The target is the regulatory protein RecX from Phascolarctobacterium.

Target sequence: MWSRSLRNKKKEEGFTGAQQVYDCALDLLSYRDYSHKDMVERLQRKGATKEQALEAVAKLEDYGLLNEERYANRVYEAWLAKRYYGRQHLQLELTKRGIRPDVVAEIMERFTPDIEEGQAENAAQLFVQRNQRKLTAETDNKKIYAAAGRFMAARGFSSRYVHIILGKLHFSDNI

Starting minibinder: MMSFEEALASGGDPDFDRTGKETASERTPYEILERLTLKPGSPAAIARKRYIYEQAARAERGLPPLQ

Co-folded model of the target and the binder:
């Protein structure tokens, strides 16, 4: 009868056993929250087998100590507090953290066009404030448009928001 | 106009947005993680550790979760 001996060997593979993997996960959670995928990967880097890591994560989820939606909401709130970033940046931040695609989609729906436009206004103001001298001296509208486009793209905004920067420059010049 | 992924791969737009630490946000995946990570020994970290371990202990006993 193989099953008991082989099961015990599997449970001790990596760490000294499943309990040690679970205790490691509790220690990790003491300092921050995790996505399910990130916790699995973190435990595997510490020497857990995939099976051990998945079992620990399932237990943590059952106990309410891991919650994908709670984690995603915290990431979103911290990200939103930056006030200068667009949809593509948000999607990348959520995806990098291993957050499930369905939860990412829910967050992206809460980041409405109205909120994004406000963030685009903040980003445009930042661009003008940091480049006012160069922009005032520059007379080539194509160069200004290209620079505005690069700035907004780097912050995850689509090209449709570039006009906000151009509008601010025109109003600034008229003063 | 390049895509966001292309802009990120090229280092963004350093000519227009490199004026200080705040403007290096393309390098800030770990800045967001730092905001979400508690400092060891801080009152918040101590309180969170107590919460995590109490929640685990209650779940092991079949008690309702904290909060």
């Amino acid at each position: 009868m193989w099953s008991r001996s082989l099961r015990n060997k599997k449970k001790e593979e990596g760490f000294t056993g499943a309990q040690q993997v679970y205790d490691c996960a509790l220690d990790l959670l003491s300092y921050r929250d995790y996505s399910h995928k990130d916790m699995v990967e973190r435990l595997q880097r510490k020497g857990a087998t995939k099976e051990q890591a998945l079992e620990a994560v399932a237990k943590l989820e059952d106990y309410g100590l891991l919650n994908e939606e709670r984690y995603a909401n915290r990431v979103y709130e911290a990200w939103l507090a930056k006030r200068y970033y667009g949809r593509q940046h948000l999607q990348l931040e959520l995806t990098k953290r291993g957050i499930r695609p369905d939860v990412v989609a829910e967050i992206m729906e809460r980041f409405t066009p109205d909120i994004e436009e406000g963030q685009a206004e903040n980003a445009a103001q930042l661009f003008v404030q940091r480049n006012q001298r160069k922009l005032t001296a520059e007379t080539d509208n194509k160069k200004i448009y290209a620079a505005a486009g690069r700035f907004m793209a780097a912050r995850g905004f689509s090209s449709r928001y570039v006009h906000i920067i151009l509008g601010k420059l025109h109003f600034s010049d008229n003063i | 106009m390049m895509s966001f992924e292309e802009a990120l791969a090229s280092g963004g737009d350093p000519d227009f947005d490199r004026t200080g630490k705040e403007t290096a946000s393309e390098r800030t995946p770990y800045e967001i993680l730092e905001r979400l990570t508690l400092k060891p020994g801080s009152p918040a970290a101590i309180a969170r550790k107590r919460y995590i371990y109490e929640q685990a202990a209650r779940a092991e006993r079949g008690l309702p979760p904290l909060q």

All structures and binding outcomes here are computed predictions; none comes from an experiment.

What happens with glycine in place of Ala56 and lysine in place of Ala59? These alanines, in the binder's third helix, rest against the target's Leu26 and Tyr63, respectively. Predicted affinity falls sharply, and the mutant has no reliable pose. Glycine may loosen the helix, or lysine may be repelled by the target's Lys59.

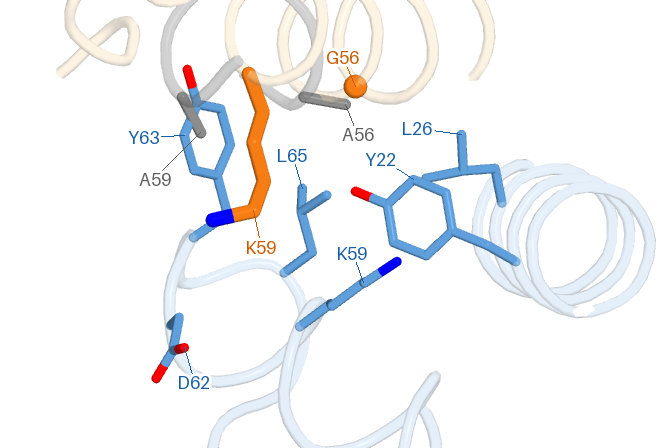
Gly56 and Lys59 near the target's Leu26, Lys59 and Tyr63, with old side chains gray, new ones orange and target residues blue. In every panel, a dashed line is a polar contact in that particular model; some don't hold up in repeat predictions, and the text doesn't count them.

How about arginine in place of Gln55 and leucine in place of Ala56, beside the target's Leu26? Gln55 hydrogen-bonds to the target's Tyr63 backbone and touches its Leu65. The pair is predicted to weaken binding greatly, leaving the binder's placement uncertain. Losing the glutamine's hydrogen bond is one possible cause.

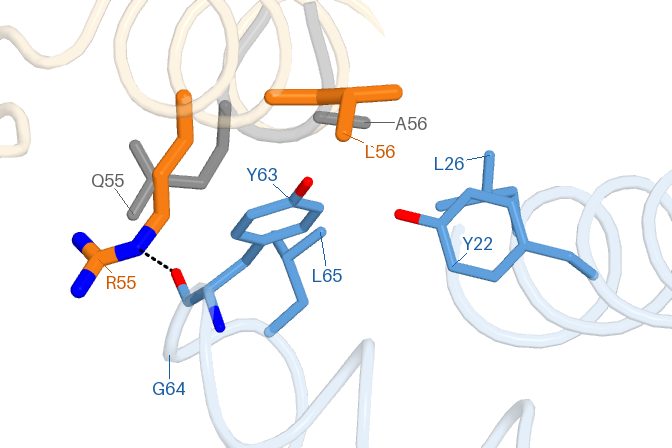
Arg55 and Leu56 near the target's Leu26, Tyr63 and Leu65.

What do phenylalanine in place of Arg48 and tyrosine in place of Ala56 do? Along the same helix as Ala56 and its Leu26 contact, Arg48 hydrogen-bonds to the backbone of the target's Leu29 and Arg32. Computed binding drops steeply, and no dependable pose emerges. Phenylalanine cannot make those hydrogen bonds, which could explain the loss whatever the tyrosine does.

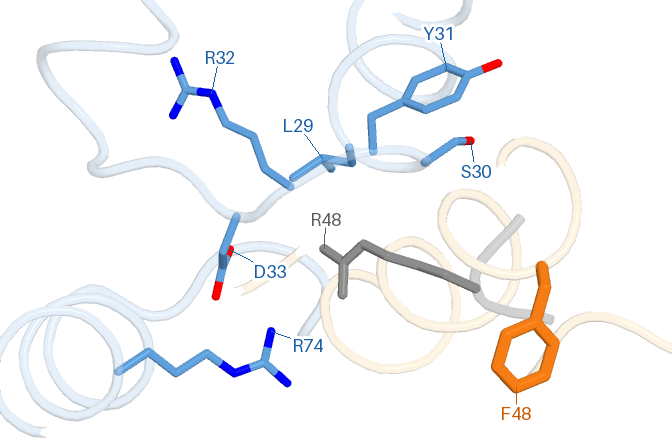
Phe48 overlaid on the earlier pose, by the target's Leu29, Ser30 and Arg32.

Now take leucine in place of Glu22 and aspartate in place of Ala56: how does the binder fare? Glu22, in a loop, only grazes the target's Arg130, while Ala56 meets Leu26. This mutant underperforms badly in silico, with no trustworthy pose. Burying a charge against the target's leucine would plausibly be costly.

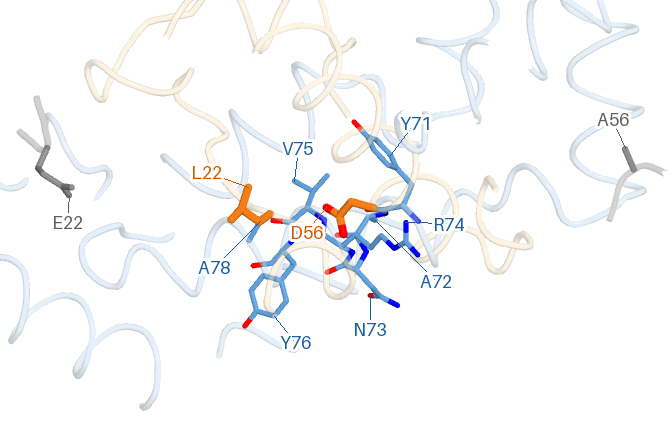
The Leu22 and Asp56 mutant overlaid on the earlier pose, with the target's Tyr71, Arg74 and Val75.

What follows from arginine in place of Lys49 and alanine in place of Glu60, both in the third helix? Lys49 leans on the target's Ser30; Glu60 forms a salt bridge with its Lys59 and a hydrogen bond with its Tyr63. Predicted affinity falls. Arg49 adds a salt bridge to the target's Asp27 and a hydrogen bond to Tyr31, but Ala60 holds nothing and the pose shifts. The gains apparently fail to replace the glutamate's bonds.

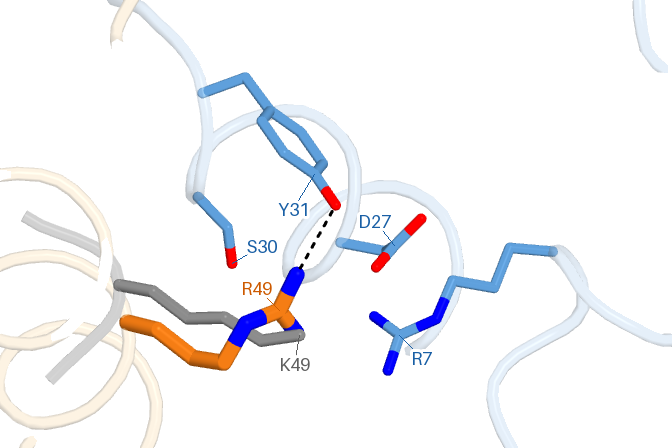
Arg49 with the target's Asp27, Ser30 and Tyr31.

How does the binder respond to phenylalanine in place of Ala7 and serine in place of Glu26? Ala7, in the first helix, sits against the target's Ala153, and the loop residue Glu26 has no lasting partner. Computed binding goes far down, and the binder cannot be placed with confidence. The ring may crowd a close contact, though the serine cannot be cleared.

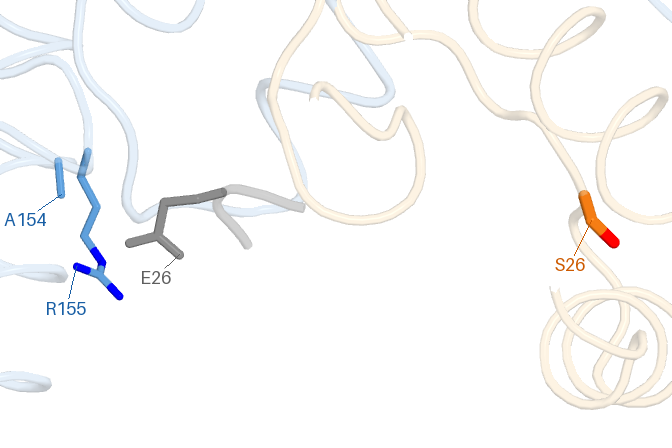
Ser26 overlaid on the earlier pose, near the target's Ala154 and Arg155.

What about glutamate in place of Thr19 and asparagine in place of Pro29? Thr19, in a loop, hydrogen-bonds to the target's Arg130. Pro29, in the second helix, touches the target's Lys96 and bonds to Arg97 through its backbone. Predicted affinity holds about level, so the starting design remains the running best. Asn29 still hydrogen-bonds to Arg97, while Glu19 loses touch with Arg130, suggesting that contact is dispensable.

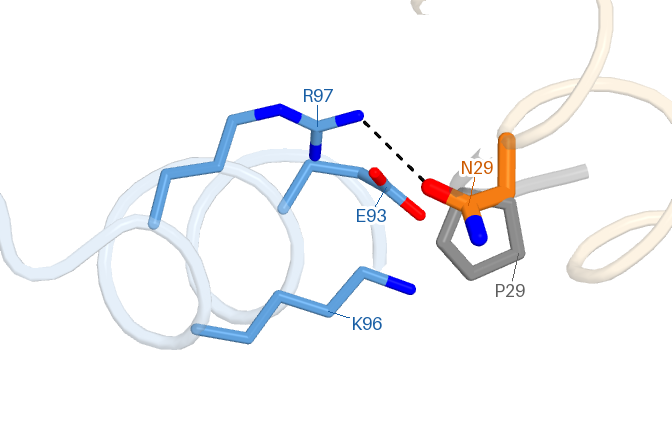
Asn29 with the target's Glu93, Lys96 and Arg97.

Where do proline in place of Asp13 and glutamate in place of Ala56 lead? The loop residue Asp13 forms a salt bridge with the target's Arg150, and Ala56 lies against Leu26. The mutations are predicted to weaken binding severely, and no reliable pose remains. The lost bridge and an acid on a hydrophobic patch are both plausible causes.

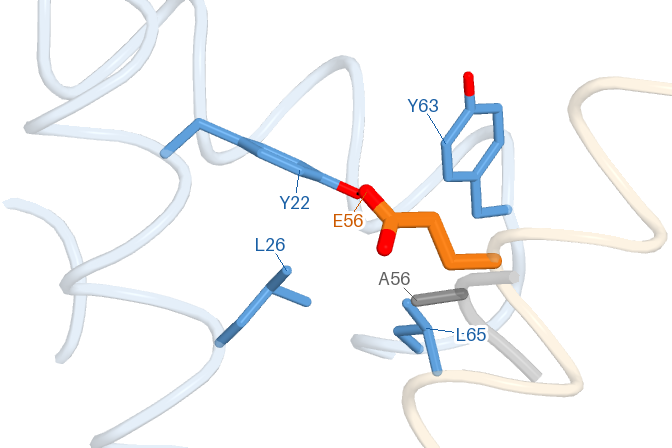
Glu56 near the target's Tyr22, Leu26, Tyr63 and Leu65.

What comes of lysine in place of Asp17 and aspartate in place of Leu33? Asp17, in a loop, pairs with the target's Arg155 and touches Phe151; Leu33, in the second helix, lies against its Arg97. Computed binding goes up, and this mutant becomes the running best. Lys17 merely brushes the target's Arg130, but the binder's Asp33 forms a salt bridge with Arg97, and its Leu36 now reaches the target's Ala78. An acid probably suits that arginine better than leucine does.

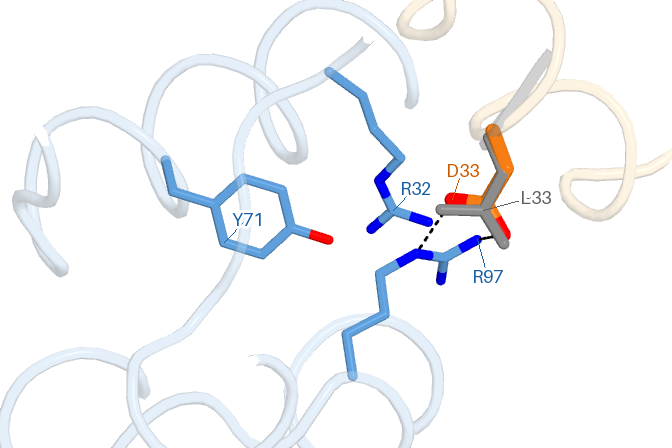
The binder's Asp33 with the target's Arg32, Tyr71 and Arg97.

On that background, what do proline in place of Phe4 and tyrosine in place of Ala56 bring? Phe4, in the first helix, nestles among the target's Gln88, His89, Leu92, Ala154 and Gly156, whereas Ala56 reaches only Leu26. The mutant outperforms in silico, and both mutations join the running best. The pose shifts and Pro4 hardly meets the target, but Tyr56 spreads across its Tyr22, Leu26, Leu60, Tyr63 and Leu65. The ring likely fills a hydrophobic patch that alanine left open. Its earlier poor showing may therefore reflect the accompanying loss of Arg48, although the background also differed.

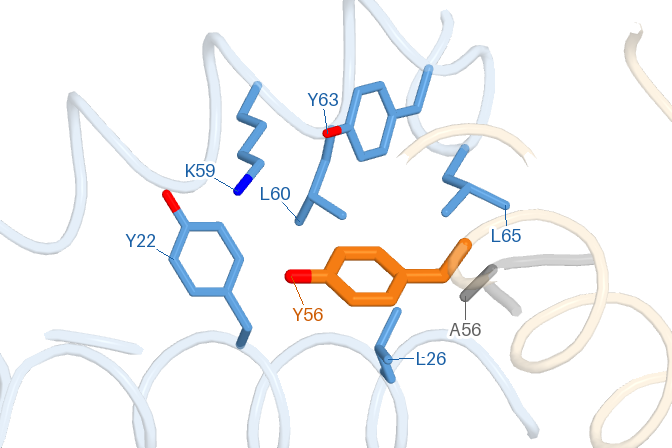
Tyr56 among the target's Tyr22, Leu26, Leu60, Tyr63 and Leu65.

How do alanine in place of Ser25 and tyrosine in place of Lys49 fare? Ser25, in a loop, makes no regular contact, and Lys49 rests on the target's Ser30. Predicted affinity plunges. Ala25 stays free, and the binder takes a different pose, with Tyr49 against the target's Leu26, Leu29, Ser30 and Leu65. The ring may favor a competing arrangement at the expense of the overall fit.

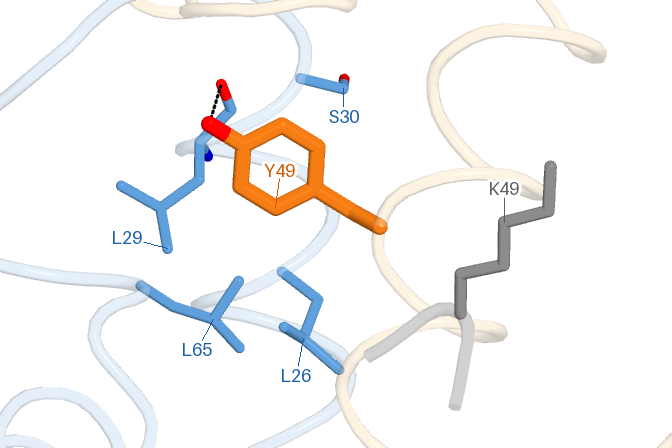
Tyr49 by the target's Leu26, Leu29, Ser30 and Leu65, with the old binder overlaid on the new pose.

What is the effect of isoleucine in place of Thr23 and arginine in place of Ser25? Neither loop residue has a steady partner on the target. Computed binding is essentially unchanged, and the running best stands. In a shifted pose, Ile23 meets the target's Ala154, the binder's Phe16 gains packing, and Arg25 stays free. Extra contacts from this loop seem to count for little.

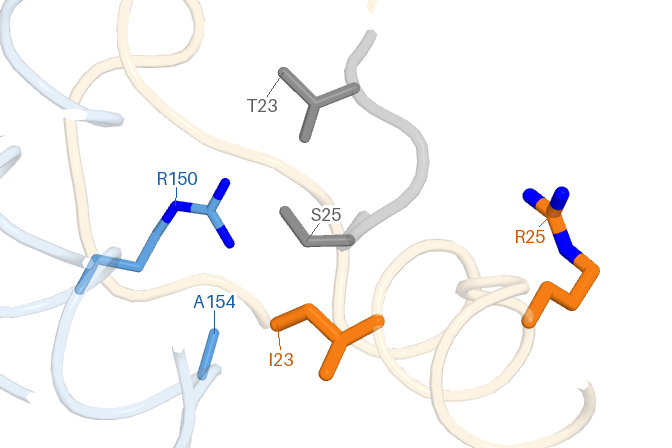
Ile23 and Arg25 near the target's Arg150 and Ala154, with the old binder overlaid on the new pose.

Suppose the third helix has threonine in place of Arg48 and valine in place of Gln55: what then? The old side chains hydrogen-bond to the target's backbone, Arg48 at Leu29 and Arg32, and Gln55 at Tyr63. The pair is predicted to weaken binding. Thr48 still touches the target's Ser30 and Val55 its Leu65, but the hydrogen bonds vanish and the pose shifts. These shorter, branched residues probably cannot reach that backbone, and they also suit a helix less well.

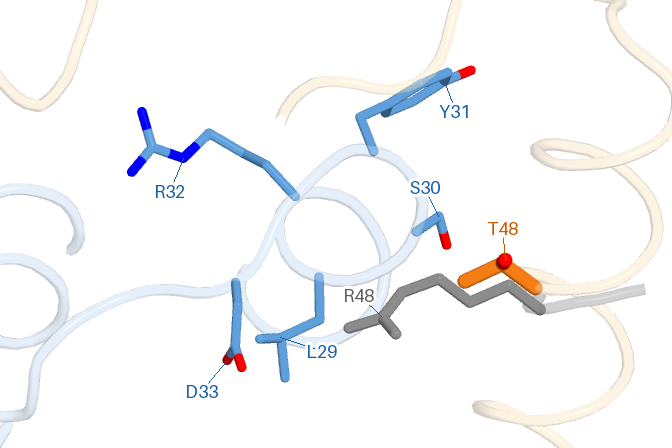
Thr48 beside the target's Leu29, Ser30 and Arg32.

What results from glutamine in place of Leu36 and phenylalanine in place of Leu38? Leu36, in the second helix, sits against the target's Arg74, Val75 and Ala78. Leu38, in the following loop, touches the target's Tyr31 and shares a backbone hydrogen bond with it. The mutant underperforms by a wide margin in silico. Phe38 preserves those contacts, but Gln36 loses its hold, the pose shifts, and the binder's Asp33 parts from Arg97. The likelier cause is a polar residue where a hydrophobic anchor belongs.

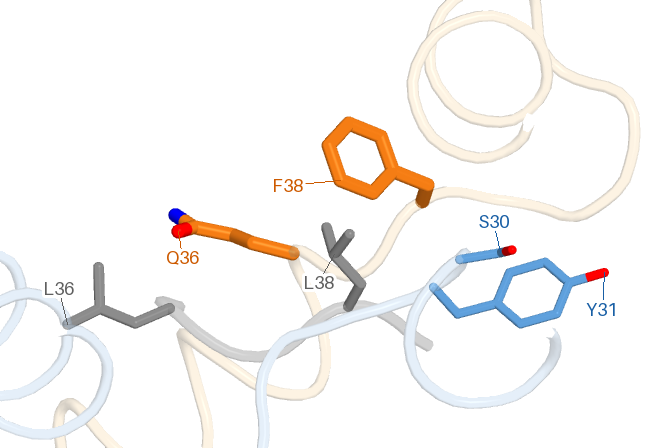
The Gln36 and Phe38 mutant near the target's Ser30 and Tyr31, with the old binder overlaid on the new pose.

What happens with phenylalanine in place of Pro4 and aspartate in place of Lys17, both original residues? Pro4 only skims the target's Ala153 and Ser159, and Lys17 now has no steady contact. Predicted affinity stays about the same, so the running best is kept. The pose shifts, Phe4 regains its old contacts, and Asp17 just grazes the target's Ala147. This suggests that the binder's Asp33 and Tyr56 account for most of the earlier gains.

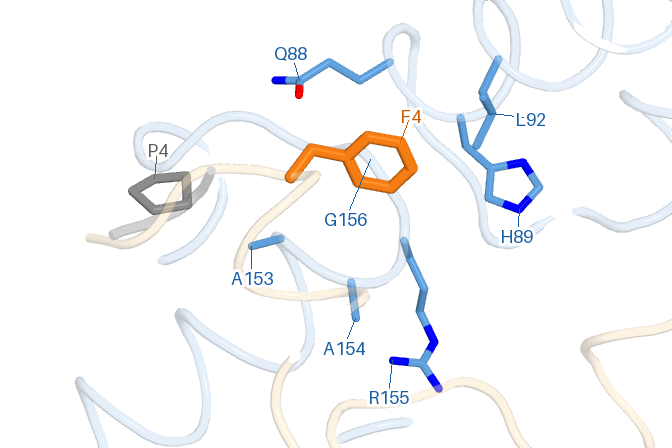
Phe4 among the target's Gln88, His89, Leu92 and Ala154, with the old binder overlaid on the new pose.

The overall best carries Pro4, Lys17, Asp33 and Tyr56. It has a confidently modelled interface and far outperforms the starting design in silico.

Final sequence: MMSPEEALASGGDPDFKRTGKETASERTPYEIDERLTLKPGSPAAIARKRYIYEQYARAERGLPPLQ

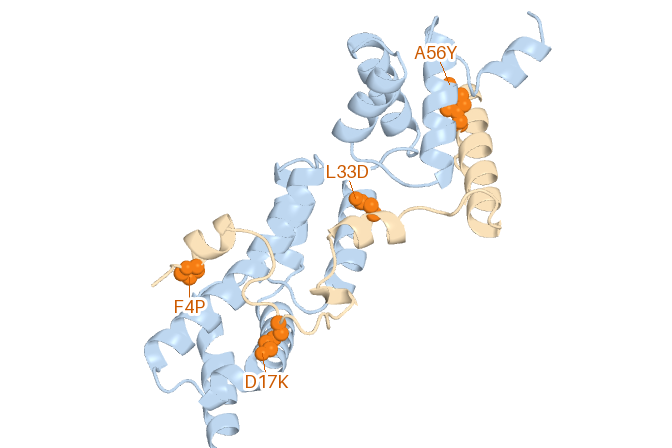
The final complex, with the target pale blue, the binder pale orange and the mutated side chains as orange spheres.

The predictions favor a binder anchored by its second and third helices. Position 56 does best with tyrosine, covering the target's patch of Tyr22, Leu26, Leu60, Tyr63 and Leu65, with the binder's Ile52 alongside. Position 33 favors an acid facing the target's Arg97, and position 36 a hydrophobic side chain against Val75 and Ala78, near the packing of the binder's Ile32. Long polar residues seem worth keeping at Arg48 and Gln55, which bond to the target's backbone, and at Glu60, which pairs with its Lys59.

Since mutations came in pairs, the cautions are inferences: avoid glycine or an acid at 56, a polar residue at 36, bulky rings at 7, 48 or 49, and side chains too short to keep the hydrogen bonds at 48, 55 and 60. Positions 4, 17, 19, 23 and 25 appear more forgiving, and contacts added there bring little predicted benefit.